# An antibody Fv against ketosteroid isomerase

A phenylalanine on one of the target's helices is the landmark of this site, flanked by methionine, isoleucine and valine side chains. The target is bacterial ketosteroid isomerase, and the binder is an antibody Fv.

Target sequence: MTDATDVVRAHYGRMASGDVPGALATLSPDVEWVEAAGFPYAGTYHGPEAVVENVFARIGAEWDGFKVVPDVIVGDGDVVAALGWYSGTYKATGKAFEARYVHWFTVTGGRISRFEQVTDTSVIAAALS

Starting Fv: VH: EVKLQESGGGLVQPGGSMKLSCVASGFTSDDYYLSWVRQSPEKGLEWVAEIQSKQYGYATHYAESVKGKFIISRDDSKSRLYLQMNSLRAEDTGIYYCVLRELGFVGKKYWGQGTSVTVSS VL: DIQLTQSPAFMAASPGEKVTITCSVSSSSLGISMHWYQQKSETSPKPWIYGASNLYSGVPVRFSGSGSGTSYSLTISSMEAEDAATYYCQQNNLGSWTFGGGTKLEIK

In silico complex, binder last:
């Protein structure tokens, strides 16, 4: 069995390299992806296509230097929690931000089946205007 | 200012080996990915290999054309990237660029000036 | 195997002309990362456009990018002498990078 933390590390590493197709390959076809209320892309998205369209593509287009950098990744069975930092500059305002996040993952059958974001949404909202 | 400088190129016979080096300067941390890209008149730009940063376990990836022949490595204490090239063939001839990519969705890329490798009998 | 086909391989344009360079992808991938580079003689490629349509900092606003799926283009609204260069498209897919064959653009 692939260790659940290895799947999550691969997801982060592929995103950090700009290999979005490779990162999406770590997601199950029926992944549930939850962006926090108050985040610019808030919502619950189902499947990799919705995640790209509603989250990844918008981040790539709207921000300069947007980073998702994990610090600590811990797992217990199929559950993984990652503590890390967001940072970036919103193109429309030129304002930078840095916010702590926790990502909560469930890994099923060697693929991420659920993602939930917890972050300081007030910090990122301040960069938008 | 960010600078990358390659070295170690030159003329080598088919079947030979060569080690390329790249020194990165002007960075305050080692949080970046490193790659080799080569360019020849016949094949244009061709990605060769990537090595990820420490927090991603220094994971490596290779183009199929060089897998098993080339070894990418890095030494963060010296800010150096290496490419060990073995069993060289004429098709490996070209200019080899060191490419640094900052982490992130886009990530700024920095290219060196290149070092020339000629594989000829 | 993803292949990128650029068209035309060579073109020349007069100052002020509109220029369009295309890049065709052999098959579409979800989450495609399409990029463009400018390369001048005796220099390394410079990142120019990312995510099909987004300009890197310092790129003149006369440049634009567009496209989706299997068809992408780089457009210069009004050619200037400094725009003479070779332009490459590039995609990241499943751990590897693929480059187009390049389009050499000259000033008339």
């Amino acid at each position: 069995m692939t260790d659940a933390t290895d799947v999550v590390r691969a997801h982060y590493g592929r995103m950090a390299s700009g290999d979005v197709p490779g990162a999406l390959a770590t997601l199950s076809p029926d992944v549930e992806w939850v962006e926090a209320a108050g985040f610019p892309y808030a919502g619950t998205y189902h499947g990799p296509e919705a995640v790209v369209e509603n989250v990844f593509a918008r981040i790539g287009a709207e921000w300069d230097g947007f980073k998702v950098v994990p610090d600590v990744i811990v797992g217990d069975g199929d559950v993984v929690a990652a503590l890390g930092w967001y940072s970036g500059t919103y193109k429309a305002t030129g304002k930078a931000f840095e916010a702590r996040y926790v990502h909560w993952f469930t890994v099923t059958g060697g693929r991420i089946s659920r993602f939930e974001q917890v972050t300081d949404t007030s910090v990122i909202a301040a960069a938008l205007s | 200012e960010v600078k990358l400088q390659e070295s170690g190129g030159g003329l080598v016979q088919p079947g030979g080996s060569m080690k390329l080096s790249c020194v990165a300067s002007g960075f305050t941390s080692d949080d970046y990915y490193l790659s080799w890209v080569r360019q020849s008149p016949e094949k244009g730009l061709e990605w060769v290999a990537e090595i990820q940063s420490k927090q991603y376990g220094y994971a490596t990836h290779y183009a199929e054309s060089v897998k098993g022949k080339f070894i990418i490595s890095r030494d963060d204490s010296k800010s150096r990237l290496y490419l060990q090239m073995n069993s060289l063939r004429a098709e490996d001839t070209g200019i080899y660029y060191c490419v640094l990519r900052e982490l992130g969705f886009v990530g700024k890329k920095y290219w060196g000036q290149g070092t020339s490798v000629t594989v000829s009998s | 195997d993803i292949q990128l086909t650029q068209s035309p391989a060579f073109m020349a344009a007069s100052p002020g002309e509109k220029v369009t360079i295309t890049c065709s992808v052999s098959s579409s991938s979800l989450g495609i990362s399409m990029h463009w580079y400018q390369q001048k003689s005796e220099t390394s490629p410079k990142p120019w456009i990312y995510g099909a349509s987004n300009l890197y900092s310092g790129v003149p606003v006369r440049f634009s990018g567009s496209g989706s799926g299997t068809s992408y283009s780089l457009t210069i609204s009004s050619m200037e002498a400094e725009d003479a260069a070779t332009y490459y498209c590039q995609q990241n897919n499943l751990g590897s990078w693929t480059f187009g064959g390049g389009t050499k653009l000259e000033i008339k």

Every structure here is a model, and every gain, loss or tie in binding is computed rather than measured. Residues are numbered sequentially along each chain, not by an antibody scheme. Each variant is built on and compared with the current lead, initially the starting Fv.

## 1. Heavy-chain Y56V

Evaluation of heavy-chain Y56V places its predicted binding far below that of the current lead. Tyr56, in CDR-H2, lies against target Tyr12, Gly13 and Ala16 on a helix and Pro70 on a strand. Valine makes no lasting contact, probably because it is too short to span that surface. Light-chain Ile32 picks up target Val20 and Phe56, while light-chain Leu30 leaves target Pro48 and Glu49. The tyrosine stays.

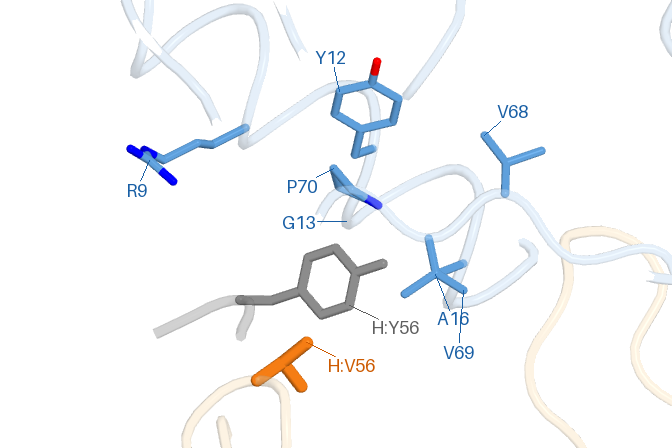
Heavy-chain Y56V near target Tyr12, Gly13, Ala16 and Pro70, with the old side chain gray, the new one orange and target residues blue. Each close-up shows one of several predicted models, with close polar atoms joined by dashes; the text counts only contacts that most of the models share.

## 2. Heavy-chain R101Q

With heavy-chain R101Q introduced, predicted affinity rises. Arg101, in CDR-H3, hydrogen-bonds to the backbone of target Ala16 and Ser17 and rests on Ser17. Glutamine keeps only the packing.

The benefit may be indirect: heavy-chain Leu103 now meets target Ala16, and light-chain Ile32 meets target Val20 and Ala57, although heavy-chain Tyr33 and light-chain Asn93 lose some packing. A smaller, neutral side chain may also cost less to bury. This variant becomes the current lead.

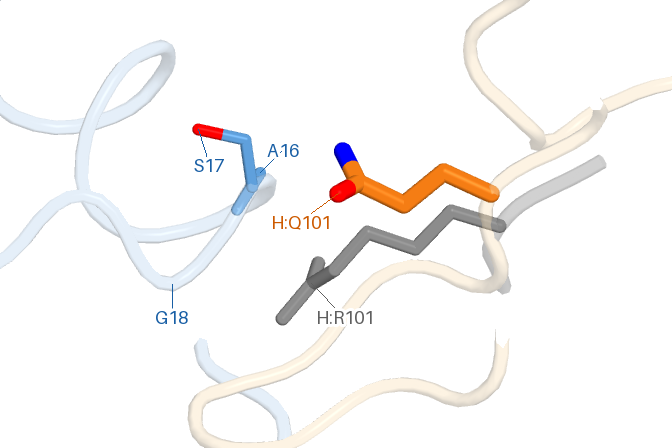
Heavy-chain R101Q beside target Ala16, Ser17 and Gly18.

## 3. Heavy-chain F105L and light-chain G95V

For heavy-chain F105L with light-chain G95V, the predicted verdict is much worse binding. Phe105, in CDR-H3, sits among target Met15, Phe56, Ile59 and Phe66, with a backbone hydrogen bond to Phe66. Leucine here retains only Met15 and Ile59. In CDR-L3, Val95 keeps the glycine's backbone bond to target Asp19 and adds contact with Arg14.

Heavy-chain Glu50 gains a salt bridge to target Arg14, but light-chain Ile32 loses its packing and light-chain Asn92 its bond to target Ser17. The Fv may be sitting differently, and either replacement could be responsible. Neither is kept.

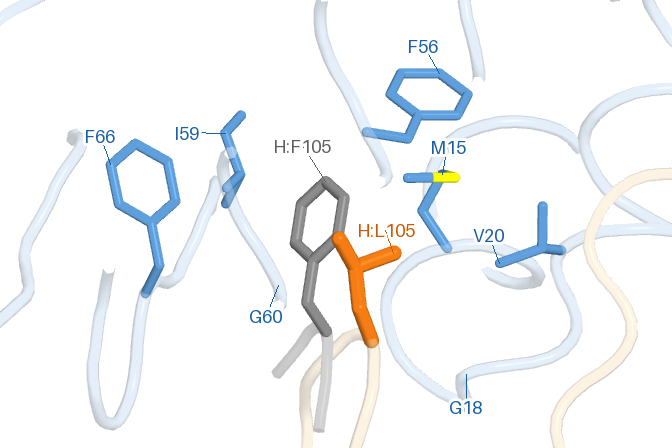
Heavy-chain F105L among target Met15, Phe56, Ile59 and Phe66.

## 4. Heavy-chain Q55M and F105L

Heavy-chain Q55M with F105L is computed to bind more weakly. Gln55, in CDR-H2, only grazes target Val69, whereas methionine lies on Pro70 and Asp71. Leu105 holds target Met15, Phe56 and Ile59 but gives up both the packing and the backbone bond at Phe66. The methionine's added contact does not make the pair a gain, and the two effects cannot be separated. The current lead stands.

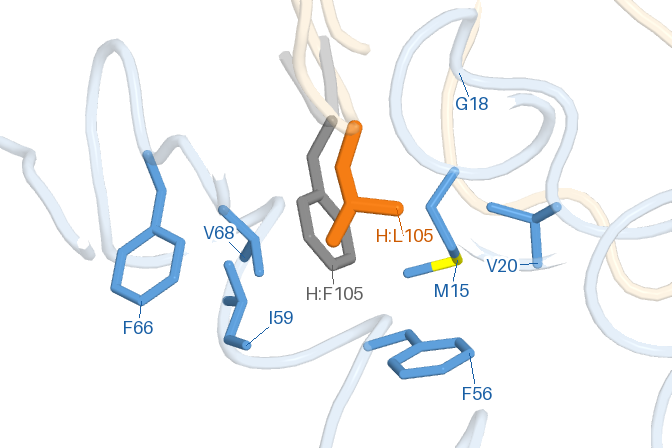
Heavy-chain F105L with target Met15, Phe56, Ile59, Phe66 and Val68.

## 5. Heavy-chain Y56S and L103V

Heavy-chain Y56S with L103V ranks below the current lead in predicted binding. Serine loses the tyrosine's contacts with target Tyr12, Gly13, Ala16 and Pro70, while Val103 in CDR-H3 still touches Ala16 as leucine does. Heavy-chain Phe105 stops packing against target Phe66, and light-chain Tyr50 gains a hydrogen bond to target Asp64. Given variant 1, the missing ring is the likelier cause. The pair is dropped.

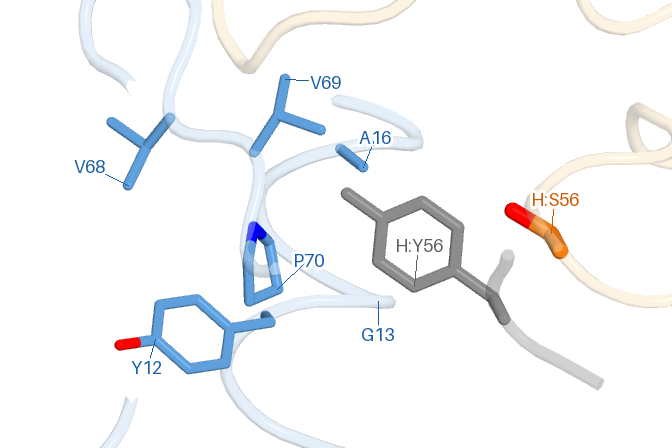
Heavy-chain Y56S facing target Tyr12, Gly13, Ala16 and Pro70.

## 6. Heavy-chain E102F and light-chain G31I

Once heavy-chain E102F and light-chain G31I are in place, modelled affinity falls sharply. Glu102, in CDR-H3, only brushes target Ala16, and Gly31, in CDR-L1, only brushes Pro21. Neither larger side chain finds a steady partner.

The losses appear nearby, where heavy-chain Leu103 leaves target Ala16 and heavy-chain Phe105 lets go of target Phe66 entirely. This suggests that the added bulk disturbs CDR-H3 without covering new surface. Both replacements are discarded.

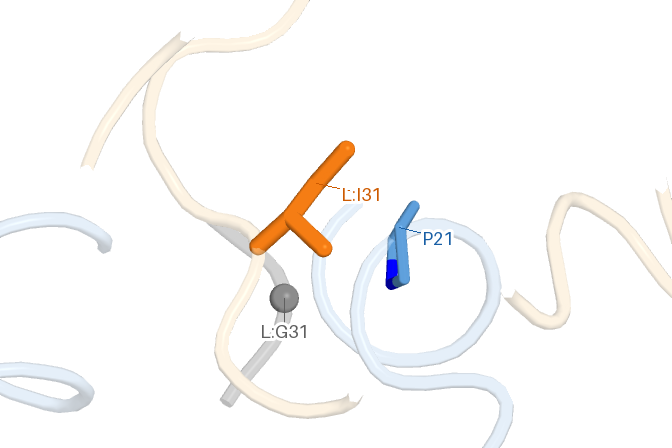
Light-chain G31I near target Pro21.

## 7. Light-chain G31K and N93D

The prediction for light-chain G31K with N93D is worse binding. Gly31 has marginal contact with target Pro21, as does CDR-L3 Asn93 with Asp19 and Pro21. Neither charged replacement engages the target. Light-chain Asn92 loses its bond to the target Ser17 backbone, despite some packing gains elsewhere.

An aspartate near target Asp19 may be repelled, or position 31 may need glycine's flexibility. The pair cannot distinguish these explanations and is not carried forward.

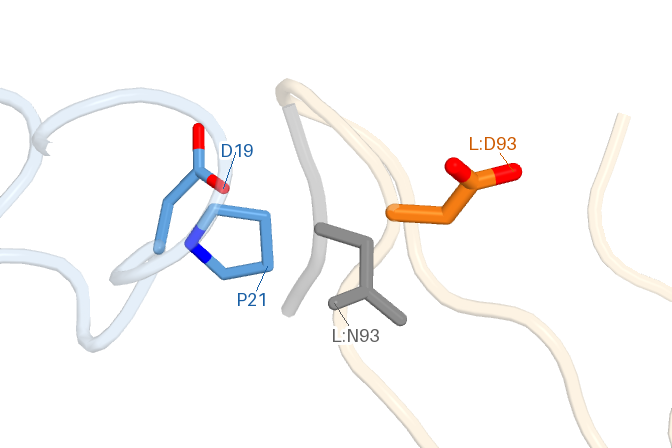
Light-chain N93D near target Asp19 and Pro21.

## 8. Heavy-chain Y33F and F105L

Tighter binding is computed for heavy-chain Y33F with F105L. Tyr33, in CDR-H1, hydrogen-bonds to the target Gly13 backbone and touches Ser17. Phenylalanine gives up the bond and covers both Ala16 and Ser17. Leu105 again keeps target Met15, Phe56 and Ile59 without Phe66, and heavy-chain Tyr56 gains a bond to the target Val68 backbone.

Variant 4 has the same leucine and the opposite result, so its partner matters. Removing the hydroxyl may let ring 33 settle against the helix, but neither replacement is tested alone. Both enter the current lead.

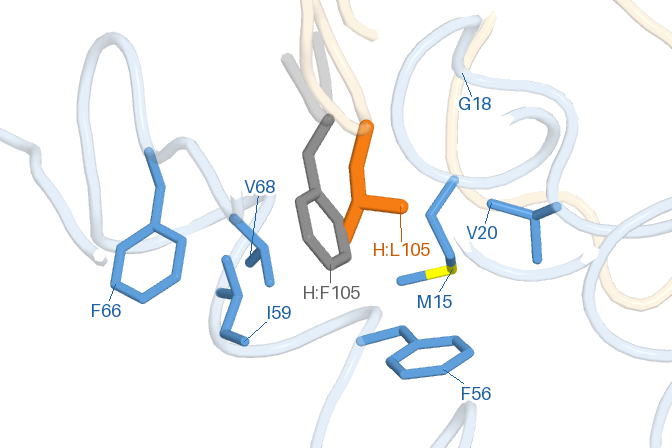
Heavy-chain F105L alongside target Met15, Val20, Phe56 and Ile59.

## 9. Heavy-chain G104A

Assessment of heavy-chain G104A puts its predicted binding about level with the current lead. Gly104, in CDR-H3, makes backbone hydrogen bonds with target Ala16 and Gly18. Alanine trades these for contact with Gly65, while heavy-chain Leu105 forms a backbone bond to target Phe66 and light-chain Tyr50 bonds to target Asp64. The exchanges seem to cancel, and the glycine is retained.

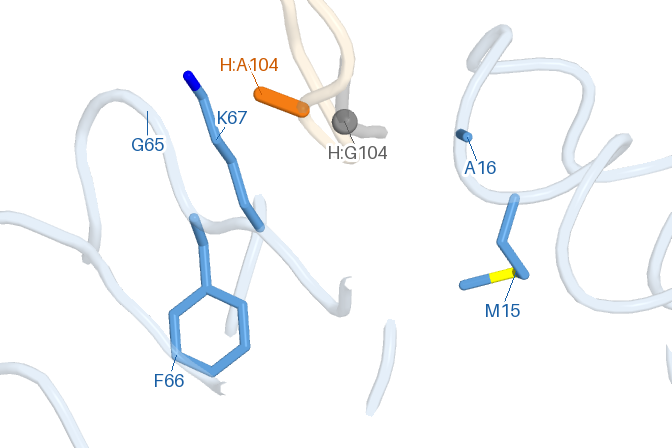
Heavy-chain G104A with target Ala16, Gly65 and Phe66.

## 10. Heavy-chain Y56G and L105F

With heavy-chain Y56G and L105F introduced, expected affinity drops steeply. Glycine abandons the tyrosine's packing on target Tyr12, Gly13, Ala16 and Pro70, along with its bond to Val68. Phe105 keeps the leucine's partners and adds target Val68, though heavy-chain Val106 loses target Gly60. Since the hydrophobic patch remains occupied, the emptied position 56 is the more plausible cause, in line with variants 1 and 5. The current lead is unchanged.

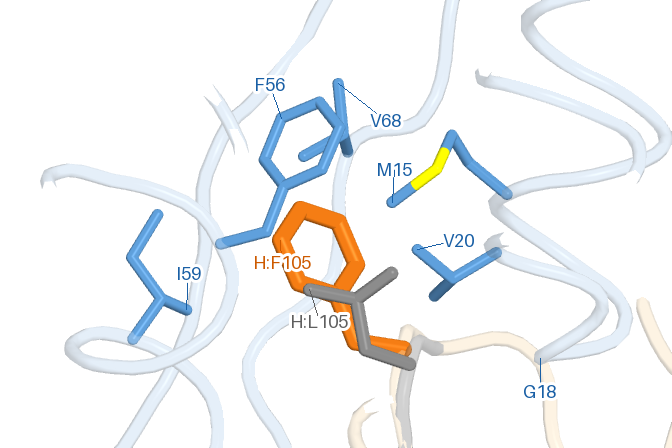
Heavy-chain L105F among target Met15, Phe56, Ile59 and Val68.

## 11. Heavy-chain L105P and light-chain L30F

Heavy-chain L105P with light-chain L30F draws a prediction of far worse binding. Proline keeps target Met15 but no longer reaches Phe56 or Ile59. In CDR-L1, Phe30 touches the same target residues as leucine: Leu24, Glu49 and Val52. The contacts point to the proline, which is short and constrains the loop backbone, although a cost from the larger residue 30 is not excluded. Neither is adopted.

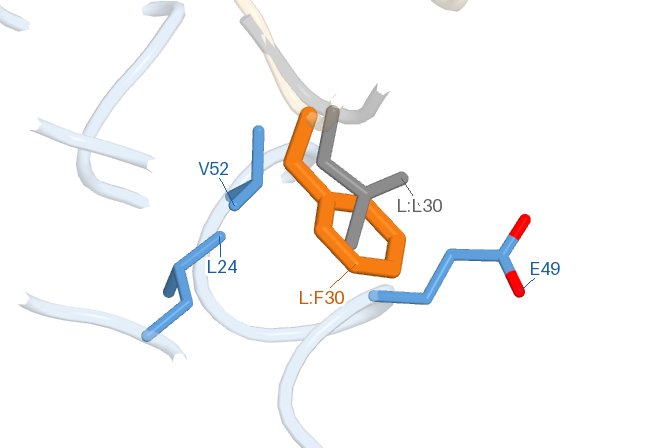
Light-chain L30F against target Leu24, Glu49 and Val52.

## 12. Heavy-chain Q55P and L103Q

Computed binding is essentially unaltered for heavy-chain Q55P with L103Q. Gln55 skims target Val69, and proline skims Val69 and Pro70. Gln103 rests on target Ala16 just as leucine does. Both positions appear tolerant, unless opposing effects cancel. The current lead keeps its place.

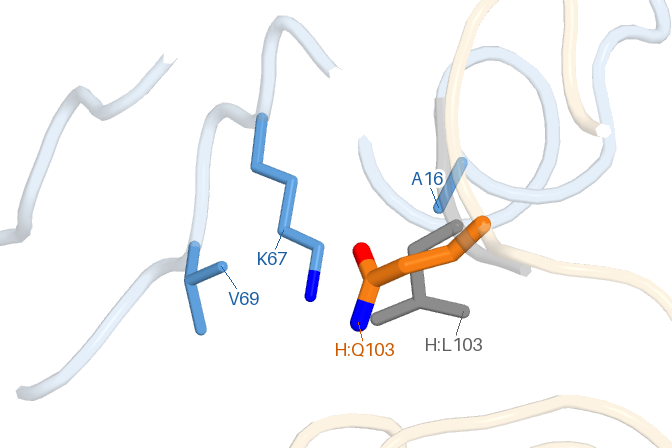
Heavy-chain L103Q near target Ala16, Lys67 and Val69.

## 13. Heavy-chain G104V and light-chain N92K

Heavy-chain G104V with light-chain N92K comes out far below the current lead in predicted binding. Val104 keeps the backbone bond to target Ala16, loses the one to Gly18, and presses on Gly65, Phe66 and Lys67. In CDR-L3, Lys92 still touches target Asp19 and bonds to Ser17, but no longer through the backbone contact that asparagine makes.

Heavy-chain Tyr56 loses its bond to target Val68, and light-chain Leu94 leaves target Pro21. A branched residue may crowd a spot that accepts alanine, though the lysine could equally be at fault. The pair is set aside.

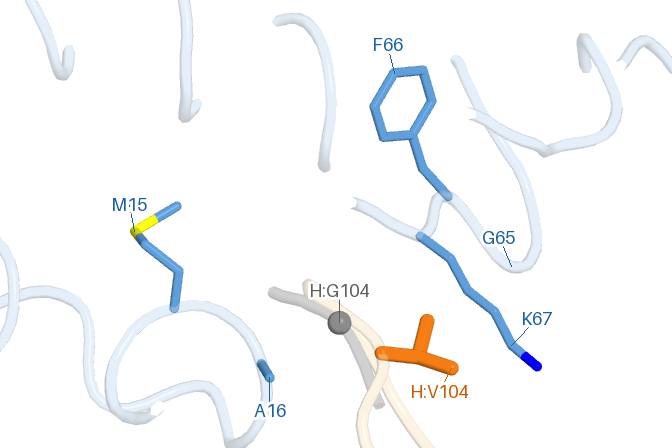
Heavy-chain G104V beside target Ala16, Gly65, Phe66 and Lys67.

## 14. Heavy-chain Q55P and Y56F

With heavy-chain Q55P and Y56F in place, predicted affinity increases. Pro55 now rests on target Val69, which glutamine only grazes. Heavy-chain Phe56 loses the tyrosine's bond to target Val68, keeps Tyr12, Gly13, Ala16 and Pro70, and adds Val69. Heavy-chain Leu103 also reaches target Lys67.

The ring, rather than its hydroxyl, seems to be what this surface needs. Q55P brings no net gain in variant 12, which hints at Y56F, but the two may work together. Both are kept.

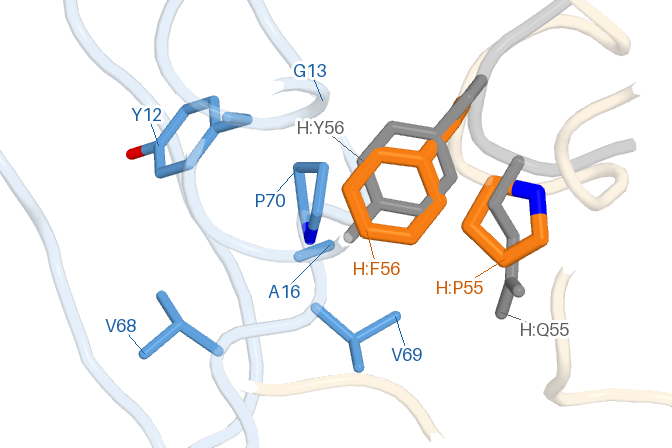
Heavy-chain Y56F and Q55P against target Tyr12, Gly13, Ala16, Val69 and Pro70.

## What the predictions favor

Variant 14 is the best design overall, with a confidently modelled interface and far better predicted binding than the start. It carries heavy-chain Y33F, Q55P, Y56F, R101Q and F105L, and the light chain is unchanged.

Final Fv: VH: EVKLQESGGGLVQPGGSMKLSCVASGFTSDDYFLSWVRQSPEKGLEWVAEIQSKPFGYATHYAESVKGKFIISRDDSKSRLYLQMNSLRAEDTGIYYCVLQELGLVGKKYWGQGTSVTVSS VL: DIQLTQSPAFMAASPGEKVTITCSVSSSSLGISMHWYQQKSETSPKPWIYGASNLYSGVPVRFSGSGSGTSYSLTISSMEAEDAATYYCQQNNLGSWTFGGGTKLEIK

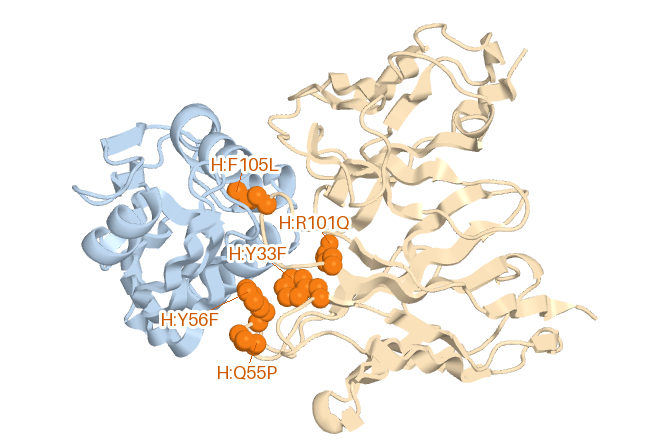
The final complex, with the target pale blue, the binder pale orange and side chains that differ from the start as orange spheres.

The predictions favor nonpolar cover on the target helix from Tyr12 to Ser17. The clearest need is an aromatic ring at heavy-chain 56, bridging that helix to target Val69 and Pro70. Heavy-chain 101 does better with glutamine than arginine. Phenylalanine at heavy-chain 33 and proline at 55 are favored within the pairs tested.

Heavy-chain 105 appears to need a hydrophobic side chain long enough to reach target Met15, Phe56 and Ile59, which leucine and phenylalanine can both do. Heavy-chain 104 accepts glycine or alanine. On the light chain, Leu30 and Ile32 supply further nonpolar contact, while Asn92, Leu94 and Gly95 hold target Ser17 and Asp19 through hydrogen bonds.

The predictions argue most directly against small residues at heavy-chain 56. Paired replacements also counsel against proline at heavy-chain 105, bulk at heavy-chain 102 and 104, and added size or charge at light-chain 31, 92, 93 and 95. A hydrogen bond need not be saved at all costs, since each predicted improvement here gives one up and gains packing.